Researcher: The target is a PhoU domain-containing protein from Bacillaceae, and the binder is a 63-residue minibinder.
Target sequence: MQGEEKLIKALYLCGEDCSSTAIEAFAAANAGEIELAHKKLKEADDSYNCGRAIQLSIIKDTDGKGYREKVLAENYLLLAMNMNNMVREYVRSL
Starting binder sequence: MEQNFKNKLDALAVAVSIAEEALEEVKDKDPEKAAFHREELKILRKGQKTTRTGQEIWAKIQQ

Folding the sequences together gives this model.
């Protein structure tokens, strides 16, 4: 099993963790648990940053197979942060 | 934001297709690689669900 495939899977997991935690923050805010919502938004940021570190380690070795899969995974991580930002703005508006 | 969710679903559909093709290629030949791609598909399909939840959240925020 190629090491790059495992790193790409890790990117998706980081993005999923970020997105799922942001969804939990939205639910917490709507339940009136604003402090918990902000804690979860910070946890989502941490998951994104973990994925970012993985992404940067892969980018320096970019000549391999699976370029398309890498771009797709990087896009998923970026869009997970967009979801977290969406929820953050919502929570700030309450 | 609607376009971001649509783009995410389009990209995930491509990723699923690639993983399905990879699984089909190895499923009768290499159990370890097949298991990896089955797990990969589970993650991607969960991502599709999560993205659809994000669309629902966006719709609620705009109400």
């Amino acid at each position: 099993m190629q090491g790059e495939e495992k790193l790409i899977k890790a990117l998706y997991l980081c993005g999923e963790d970020c997105s799922s935690t942001a969804i939990e923050a939205f639910a917490a805010a709507n339940a009136g648990e604003i402090e918990l919502a902000h804690k979860k938004l910070k946890e989502a940021d941490d998951s994104y940053n973990c994925g970012r570190a993985i992404q940067l380690s892969i980018i320096k070795d970019t000549d391999g197979k699976g370029y398309r899969e890498k771009v797709l995974a990087e896009n998923y991580l970026l869009l997970a942060m967009n979801m977290n930002n969406m929820v953050r703005e919502y929570v700030r508006s309450l | 934001m609607e376009q971001n969710f649509k783009n995410k679903l389009d990209a995930l559909a491509v990723a699923v297709s690639i993983a399905e093709e990879a699984l089909e290629e190895v499923k009768d030949k290499d159990p370890e690689k097949a298991a990896f791609h089955r797990e990969e598909l589970k993650i991607l399909r969960k991502g599709q669900k999560t993205t659809r939840t994000g669309q629902e959240i966006w719709a609620k925020i705009q109400q």
Every contact and verdict we discuss is a structure prediction model's reading of the interface, not a laboratory result.

Researcher: The first trial is I57Q. Ile57 sits late in the binder's second helix, against the target's Ile23, Phe26 and Met86. Does the variant gain or lose affinity relative to the best design so far, here the starting one?

Modeller: It is predicted to gain affinity, so Gln57 is carried forward. The new side chain lies against the target's Phe26 and Ala27 and hydrogen-bonds to Ala27's backbone. The binder also settles differently, with its Met1 now reaching Phe26 and Tyr90. The longer side chain's reach to Ala27 may help, though the shift blurs the cause.

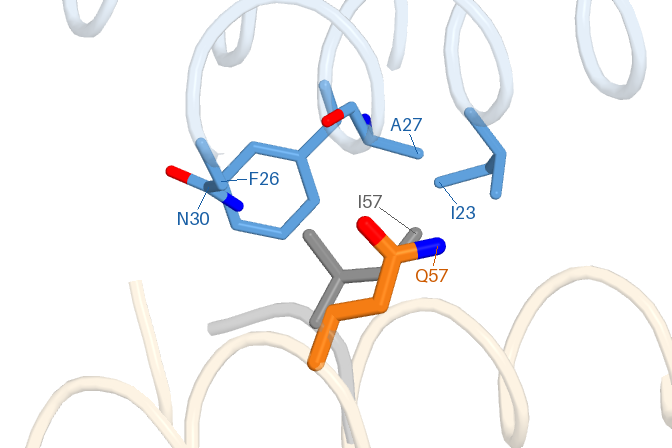
Close-up of I57Q, with the old side chain gray, the new one orange and the target's Ile23, Phe26, Ala27 and Asn30 blue. The close-ups each come from a single predicted structure, whose polar contacts are dashed; the text follows the consensus of the predictions, so the two can differ.

Researcher: Next is A35E + Q57I, both in the second helix. Ala35 has no steady contact with the target, while Gln57 has the Phe26 and Ala27 contacts you just described. Positive, negative or null for affinity?

Modeller: Negative, most likely, by the prediction, so the best design so far stays. Glu35 finds no steady partner either. Ile57 returns to the target's Ile23, Phe26 and Met86, and the binder's His37 loses its hydrogen bond to the target's Glu69. The first trial suggests that isoleucine at 57 is at least part of the problem, but this pair doesn't separate the two substitutions.

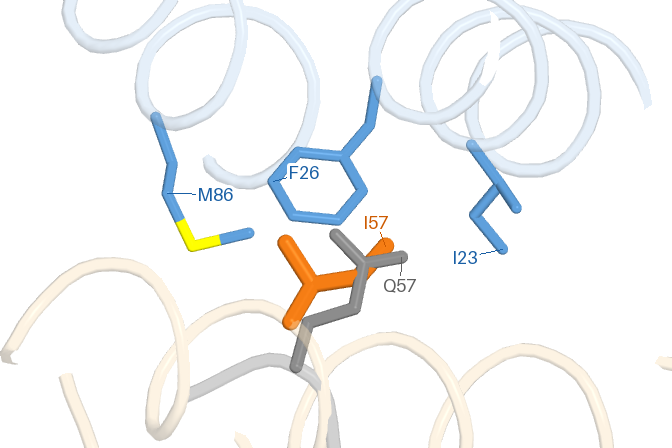
Close-up of Q57I, with the target's Ile23, Phe26 and Met86.

Researcher: Then K33M + F36K, near the start of the second helix. Lys33 forms a salt bridge with the target's Glu5, and Phe36 lies against Glu5, Ile8 and Glu69. Is this expected to enhance or reduce affinity?

Modeller: Expected to reduce it, and by a large margin; neither substitution is kept. The model doesn't settle on a placement for this variant, so there are no new contacts to interpret. One plausible reason is that lysine can't replace the aromatic surface Phe36 offers Ile8, but the loss of Lys33's charge could matter too.

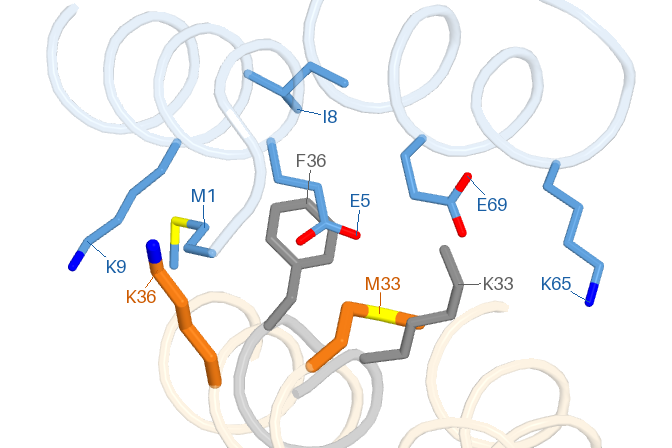
Close-up of K33M + F36K, with the target's Met1, Glu5, Ile8, Lys9, Lys65 and Glu69.

Researcher: Now N4Q + K8Q, at the start of the first helix. Asn4 touches the target's Met86, and Lys8 lies against Asn82 and Met83. Does the pair gain or lose affinity?

Modeller: A predicted gain, so both substitutions join Gln57 in the best design so far. Gln4 still touches Met86. Gln8 now hydrogen-bonds to the target's Asn82 and to the backbone of Leu79, while also lying against Leu79 and Met86. An uncharged polar side chain probably suits this mixed patch, but the credit belongs to the pair.

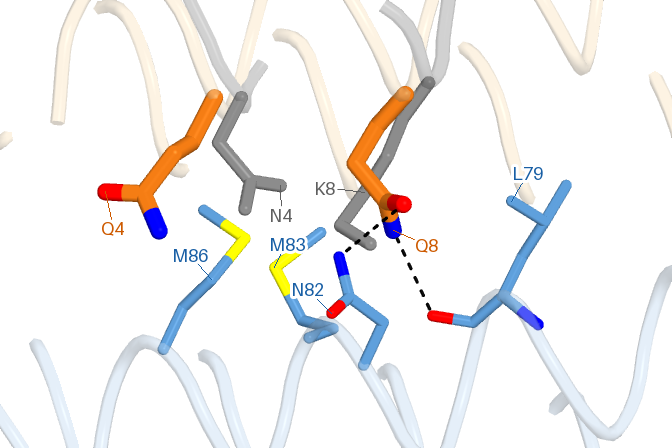
Close-up of N4Q + K8Q, with the target's Leu79, Asn82, Met83 and Met86.

Researcher: What about E25R + I61S? Glu25, at the far end of the first helix, forms a salt bridge with the target's Arg68. Ile61, near the end of the second, touches Phe26 and Asn30. How would you rate it?

Modeller: Null, most likely: the prediction is about level, and the best design so far is unchanged. Arg25 puts like charge close to Arg68, and Ser61 touches Tyr90 instead of its old neighbours. Gln57's backbone gains a hydrogen bond to the target's Asn30. The contacts don't show whether both changes are tolerated or whether they offset each other.

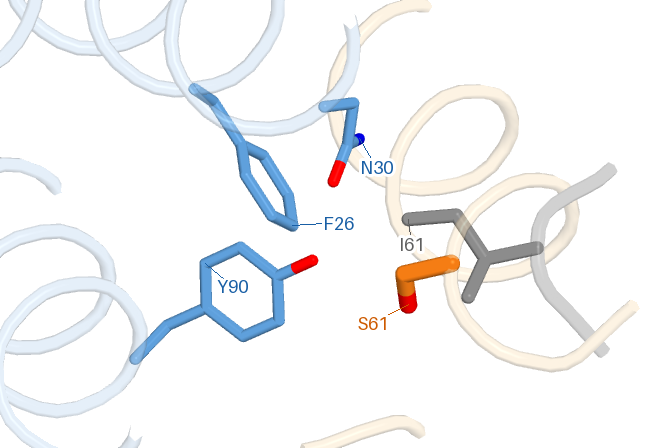
Close-up of I61S, with the target's Phe26, Asn30 and Tyr90.

Researcher: Next, Q8K + G54A. Gln8 has the Leu79, Asn82 and Met86 contacts from before, and Gly54, in the second helix, only grazes the target's Ile23 and Phe26. Enhancing or reducing?

Modeller: Expected to be strongly reducing, so Gln8 and Gly54 stay. Lys8 hydrogen-bonds to the target's Ser19 and touches Met83, giving up both of glutamine's hydrogen bonds. Ala54 presses more firmly on Ile23 and Phe26. Elsewhere, the binder's Phe5 loses Phe26 and Glu25 loses its salt bridge. The lost hydrogen bonds may contribute, but Ala54 can't be ruled out.

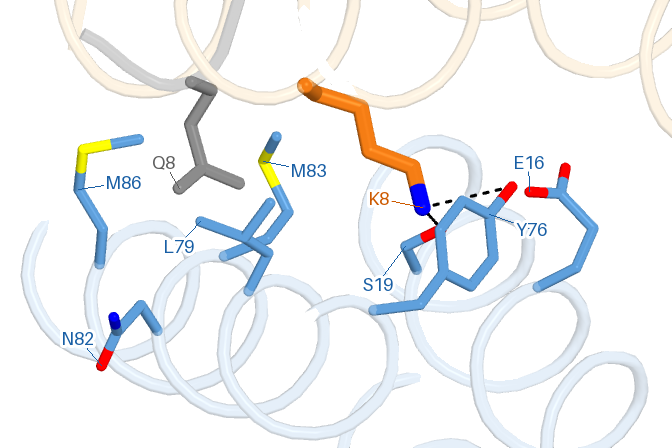
Close-up of Q8K, with the target's Glu16, Ser19, Tyr76, Leu79, Asn82, Met83 and Met86.

Researcher: Then G54K alone, at that same glycine beside Ile23 and Phe26. Does it gain or lose affinity?

Modeller: It loses affinity in the prediction, by a lot, and is dropped. No dependable placement emerges, so the new contacts can't be described. With only one substitution, the effect belongs to Lys54; a long, charged side chain is probably a poor fit beside two hydrophobic target residues.

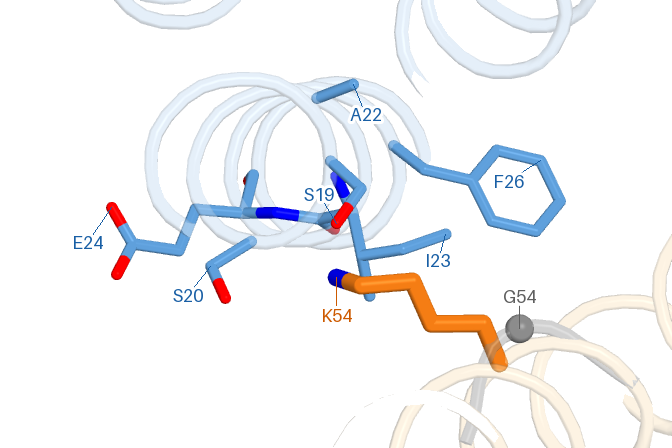
Close-up of G54K, with the target's Ser19, Ser20, Ala22, Ile23, Glu24 and Phe26.

Researcher: I43H + T51W, in the middle of the second helix. Ile43 touches the target's Tyr12 and Tyr76, with a backbone hydrogen bond to Tyr76, and Thr51 touches Met83. Positive, negative or null?

Modeller: Negative, most likely, so the best design so far holds. His43 touches Tyr12, Leu13 and Glu16, hydrogen-bonds to Glu16 and keeps the backbone bond to Tyr76. Trp51 spreads over Ser19, Leu79, Ala80 and Met83. Yet Gln8 loses its hydrogen bond to Asn82, and Thr53 loses Ile23. Tryptophan's bulk may disturb these neighbours, but the pair leaves that open.

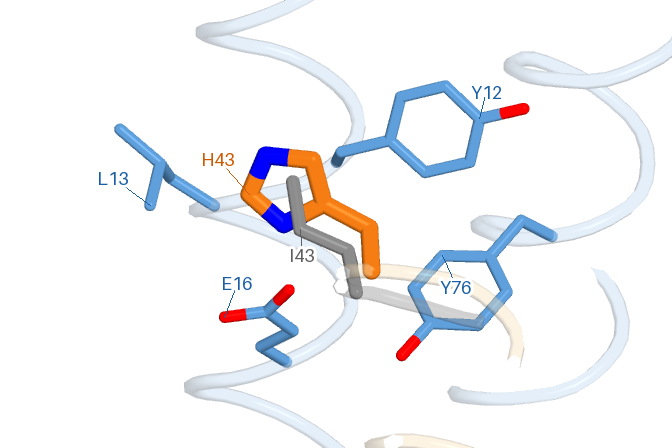
Close-up of I43H, with the target's Tyr12, Leu13, Glu16 and Tyr76.

Researcher: L12F + E39V. Leu12, in the first helix, lies against the target's Tyr76 and Leu79; Glu39, in the second, has only a light contact with Lys9. Is this expected to be enhancing or reducing?

Modeller: Expected to be reducing, so neither is adopted. Phe12 meets the same two target residues as leucine did, and Val39 touches Lys9 just as lightly. Gln8 trades its contact with Leu79 for one with Asn82. Valine does remove a negative charge near Lys9, but the contacts don't really explain the loss.

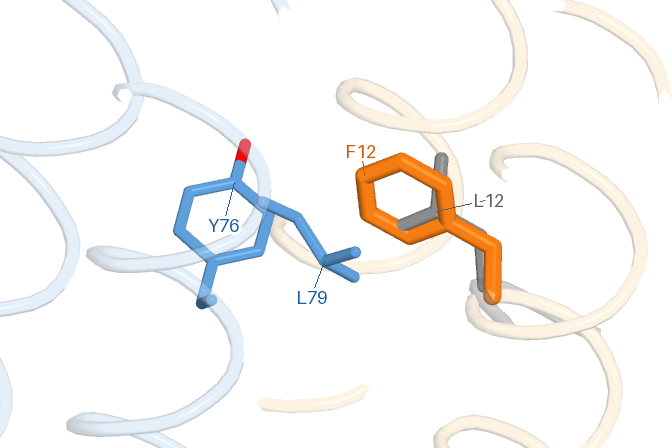
Close-up of L12F, with the target's Tyr76 and Leu79.

Researcher: Back to position 57 with Q57L. Gln57 now touches the target's Phe26 and Ala27. Gain or loss?

Modeller: Neither, by the prediction; glutamine stays. Leu57 touches the same two residues, and the binder's Ile61 picks up Tyr90. Leucine is about as large as glutamine, so similar reach may matter more here than polarity.

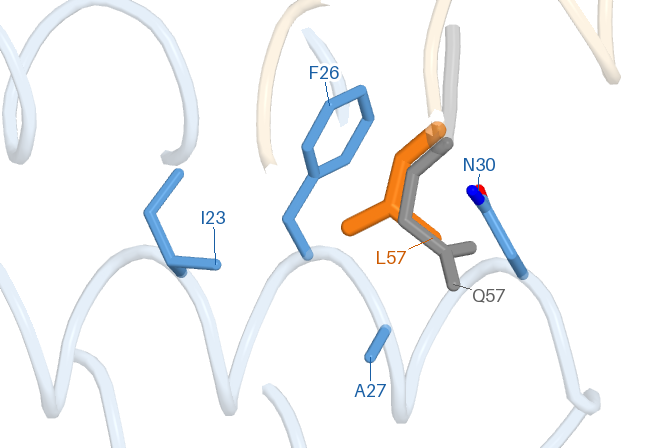
Close-up of Q57L, with the target's Ile23, Phe26, Ala27 and Asn30.

Researcher: A15E, in the first helix, where Ala15 just brushes the target's Leu72. How does it rate?

Modeller: Null, most likely, so alanine stays. Glu15 lies against Leu72 and hydrogen-bonds to the target's Asn75. Those added contacts bring no predicted benefit, and the model doesn't show why.

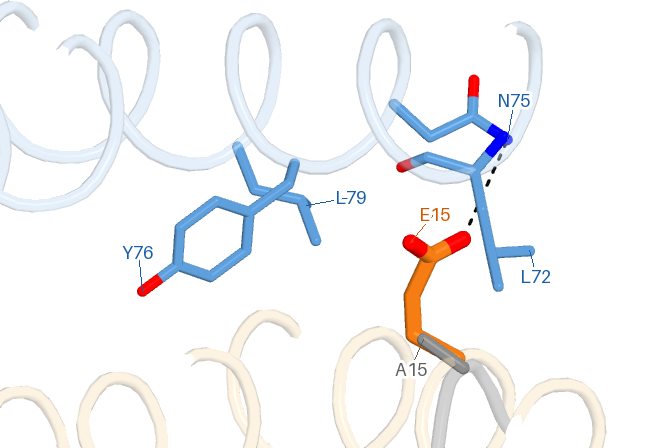
Close-up of A15E, with the target's Leu72, Asn75, Tyr76 and Leu79.

Researcher: K33R, in the second helix. In the best design so far, Lys33 has only slight contact with the target's Glu5 and Glu69. Enhancing or reducing?

Modeller: Expected to be neither, so lysine remains. Arg33 forms a salt bridge with Glu69. The substitution keeps the positive charge near two acidic target residues, which may be why little changes.

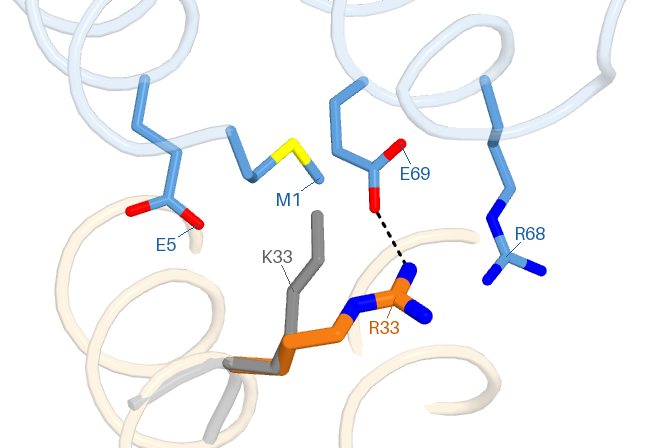
Close-up of K33R, with the target's Met1, Glu5, Arg68 and Glu69.

Researcher: M1E, in the loop before the first helix. Met1 rests against the target's Phe26 and Tyr90. Does this gain or lose affinity?

Modeller: It loses affinity in the prediction, by a large margin, and Met1 stays. Glu1 touches Met86 instead, and the binder shifts. Phe5 lets go of Phe26, and Gln8 swaps its hydrogen bonds to Leu79's backbone and Asn82 for one to Ser19. A negative charge is probably a poor substitute for methionine in this hydrophobic spot.

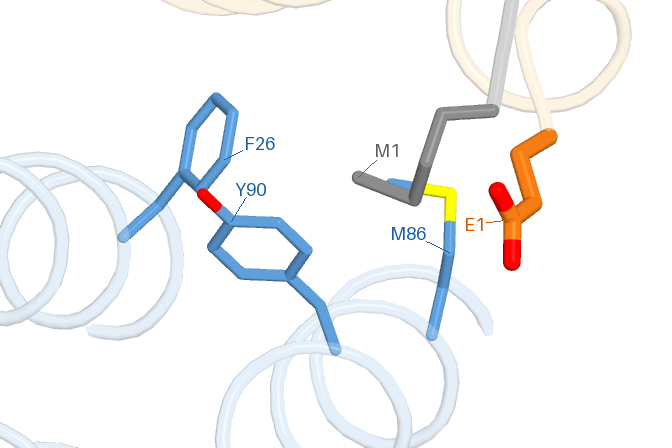
Close-up of M1E, with the target's Phe26, Met86 and Tyr90.

Researcher: L44R + I61R, both in the second helix. Leu44 lies against the target's Tyr12 and Tyr76, and Ile61 against Phe26 and Asn30. Your rating?

Modeller: Strongly negative, most likely, so both old residues stay. Arg44 keeps Tyr12 and forms a salt bridge with Glu69, while Arg61 hydrogen-bonds to Asn30 and Tyr90. The binder shifts again, and Met1 and Phe5 lose hydrophobic contacts. The new polar bonds apparently don't repay exchanging two hydrophobic side chains for charges, though the pair can't say which costs more.

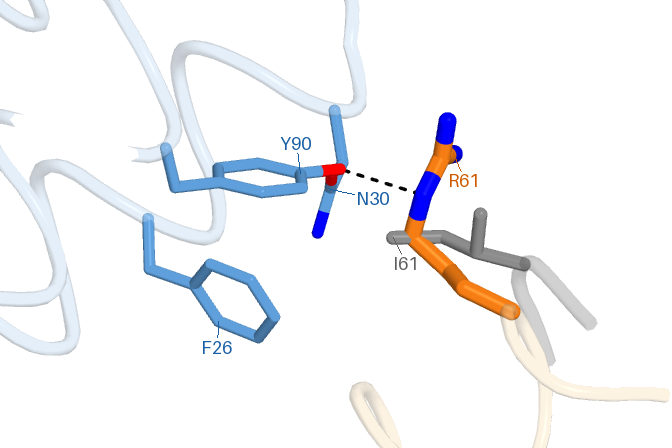
Close-up of I61R, with the target's Phe26, Asn30 and Tyr90.

Researcher: I61V alone, at that position beside Phe26 and Asn30. Enhancing or reducing?

Modeller: Expected to be neither; isoleucine stays. Val61 keeps Asn30 but no longer reaches Phe26. It is a smaller side chain of the same hydrophobic kind, and the model seems to tolerate the trim.

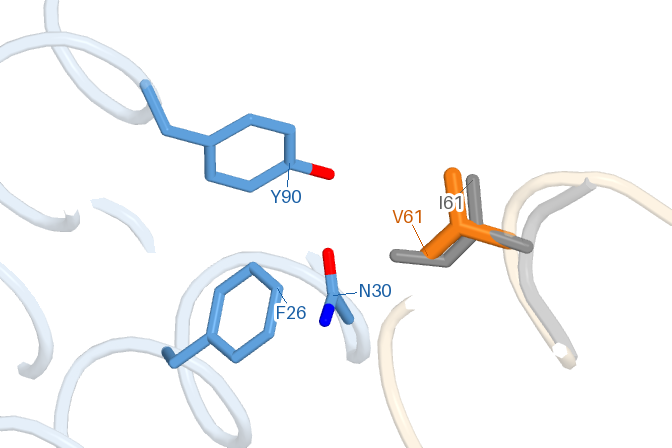
Close-up of I61V, with the target's Phe26, Asn30 and Tyr90.

Researcher: F36R + G54A. Phe36 covers the target's Glu5, Ile8 and Glu69, and Gly54 skims Ile23 and Phe26. Gain or loss?

Modeller: A predicted loss, so the best design so far stands. Arg36 forms salt bridges with Glu5 and Glu69 but gives up Ile8, and Ala54 touches Ile23. Phe5 loses Phe26, and Ile43 loses its backbone hydrogen bond to Tyr76. Even well-matched charges may not replace the aromatic ring, though Ala54 could share the blame.

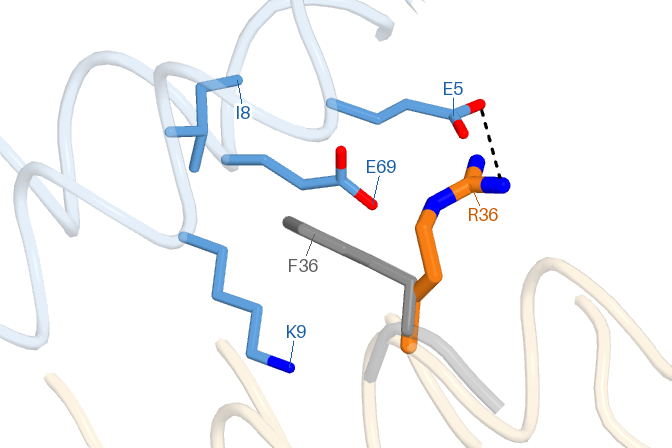
Close-up of F36R, with the target's Glu5, Ile8, Lys9 and Glu69.

Researcher: And A11I, in the first helix, where Ala11 touches the target's Leu79?

Modeller: Null, most likely, so alanine stays. Ile11 touches Leu79 too, and its extra bulk brings no new partner, which fits the flat prediction.

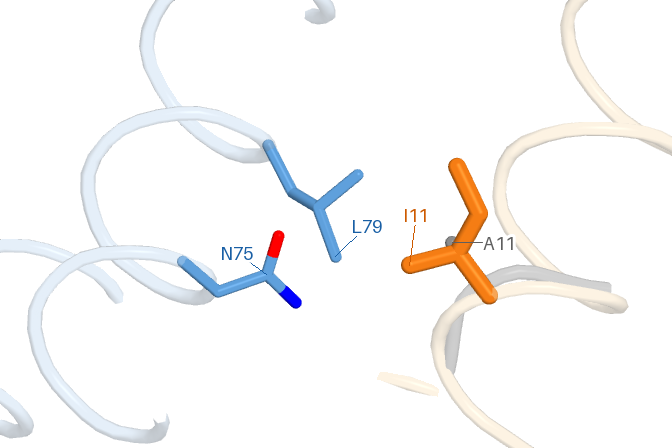
Close-up of A11I, with the target's Asn75 and Leu79.

Researcher: So which design finishes as the best?

Modeller: The one carrying I57Q + N4Q + K8Q, predicted to be far better than the starting design.
Final binder sequence: MEQQFKNQLDALAVAVSIAEEALEEVKDKDPEKAAFHREELKILRKGQKTTRTGQEQWAKIQQ

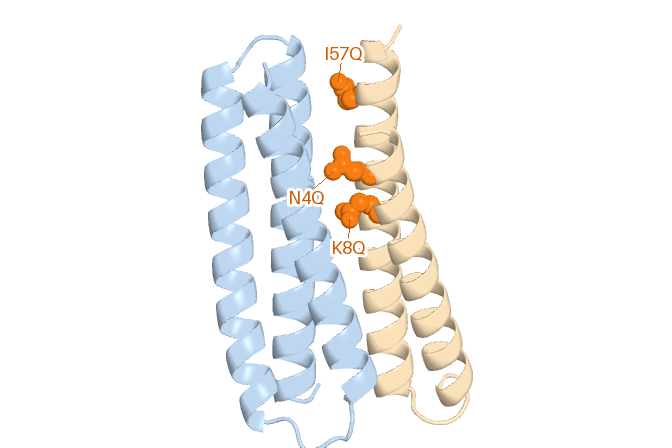
The whole final complex, with the target pale blue, the binder pale orange and the side chains that differ from the start shown as orange spheres.

Researcher: What does this target want from a binder?

Modeller: The predictions favor hydrophobic side chains at the core. Met1 and Phe5 meet Phe26 and its neighbours, Leu12 meets Tyr76 and Leu79, and Ile43 and Leu44 sit by Tyr12 and Tyr76. Phe36 covers Ile8 between two glutamates. Of these, only Met1 is tested alone, and a glutamate there is costly; Phe5 is never varied.

Researcher: And the polar positions?

Modeller: Position 8 appears to favor glutamine over lysine, though both comparisons come in pairs. Position 57 accepts glutamine or leucine, while isoleucine looks weaker. At 33, lysine and arginine do equally well.

Researcher: What should a designer avoid?

Modeller: Lysine at 54, above all; alanine there appears only in losing pairs, so its own effect is unknown. Be wary of charge at 36, 44 and 61, where the evidence is also from pairs. Position 61 does tolerate valine. Finally, don't count contacts as gains in themselves: Glu15 and Arg33 add polar bonds without any predicted improvement.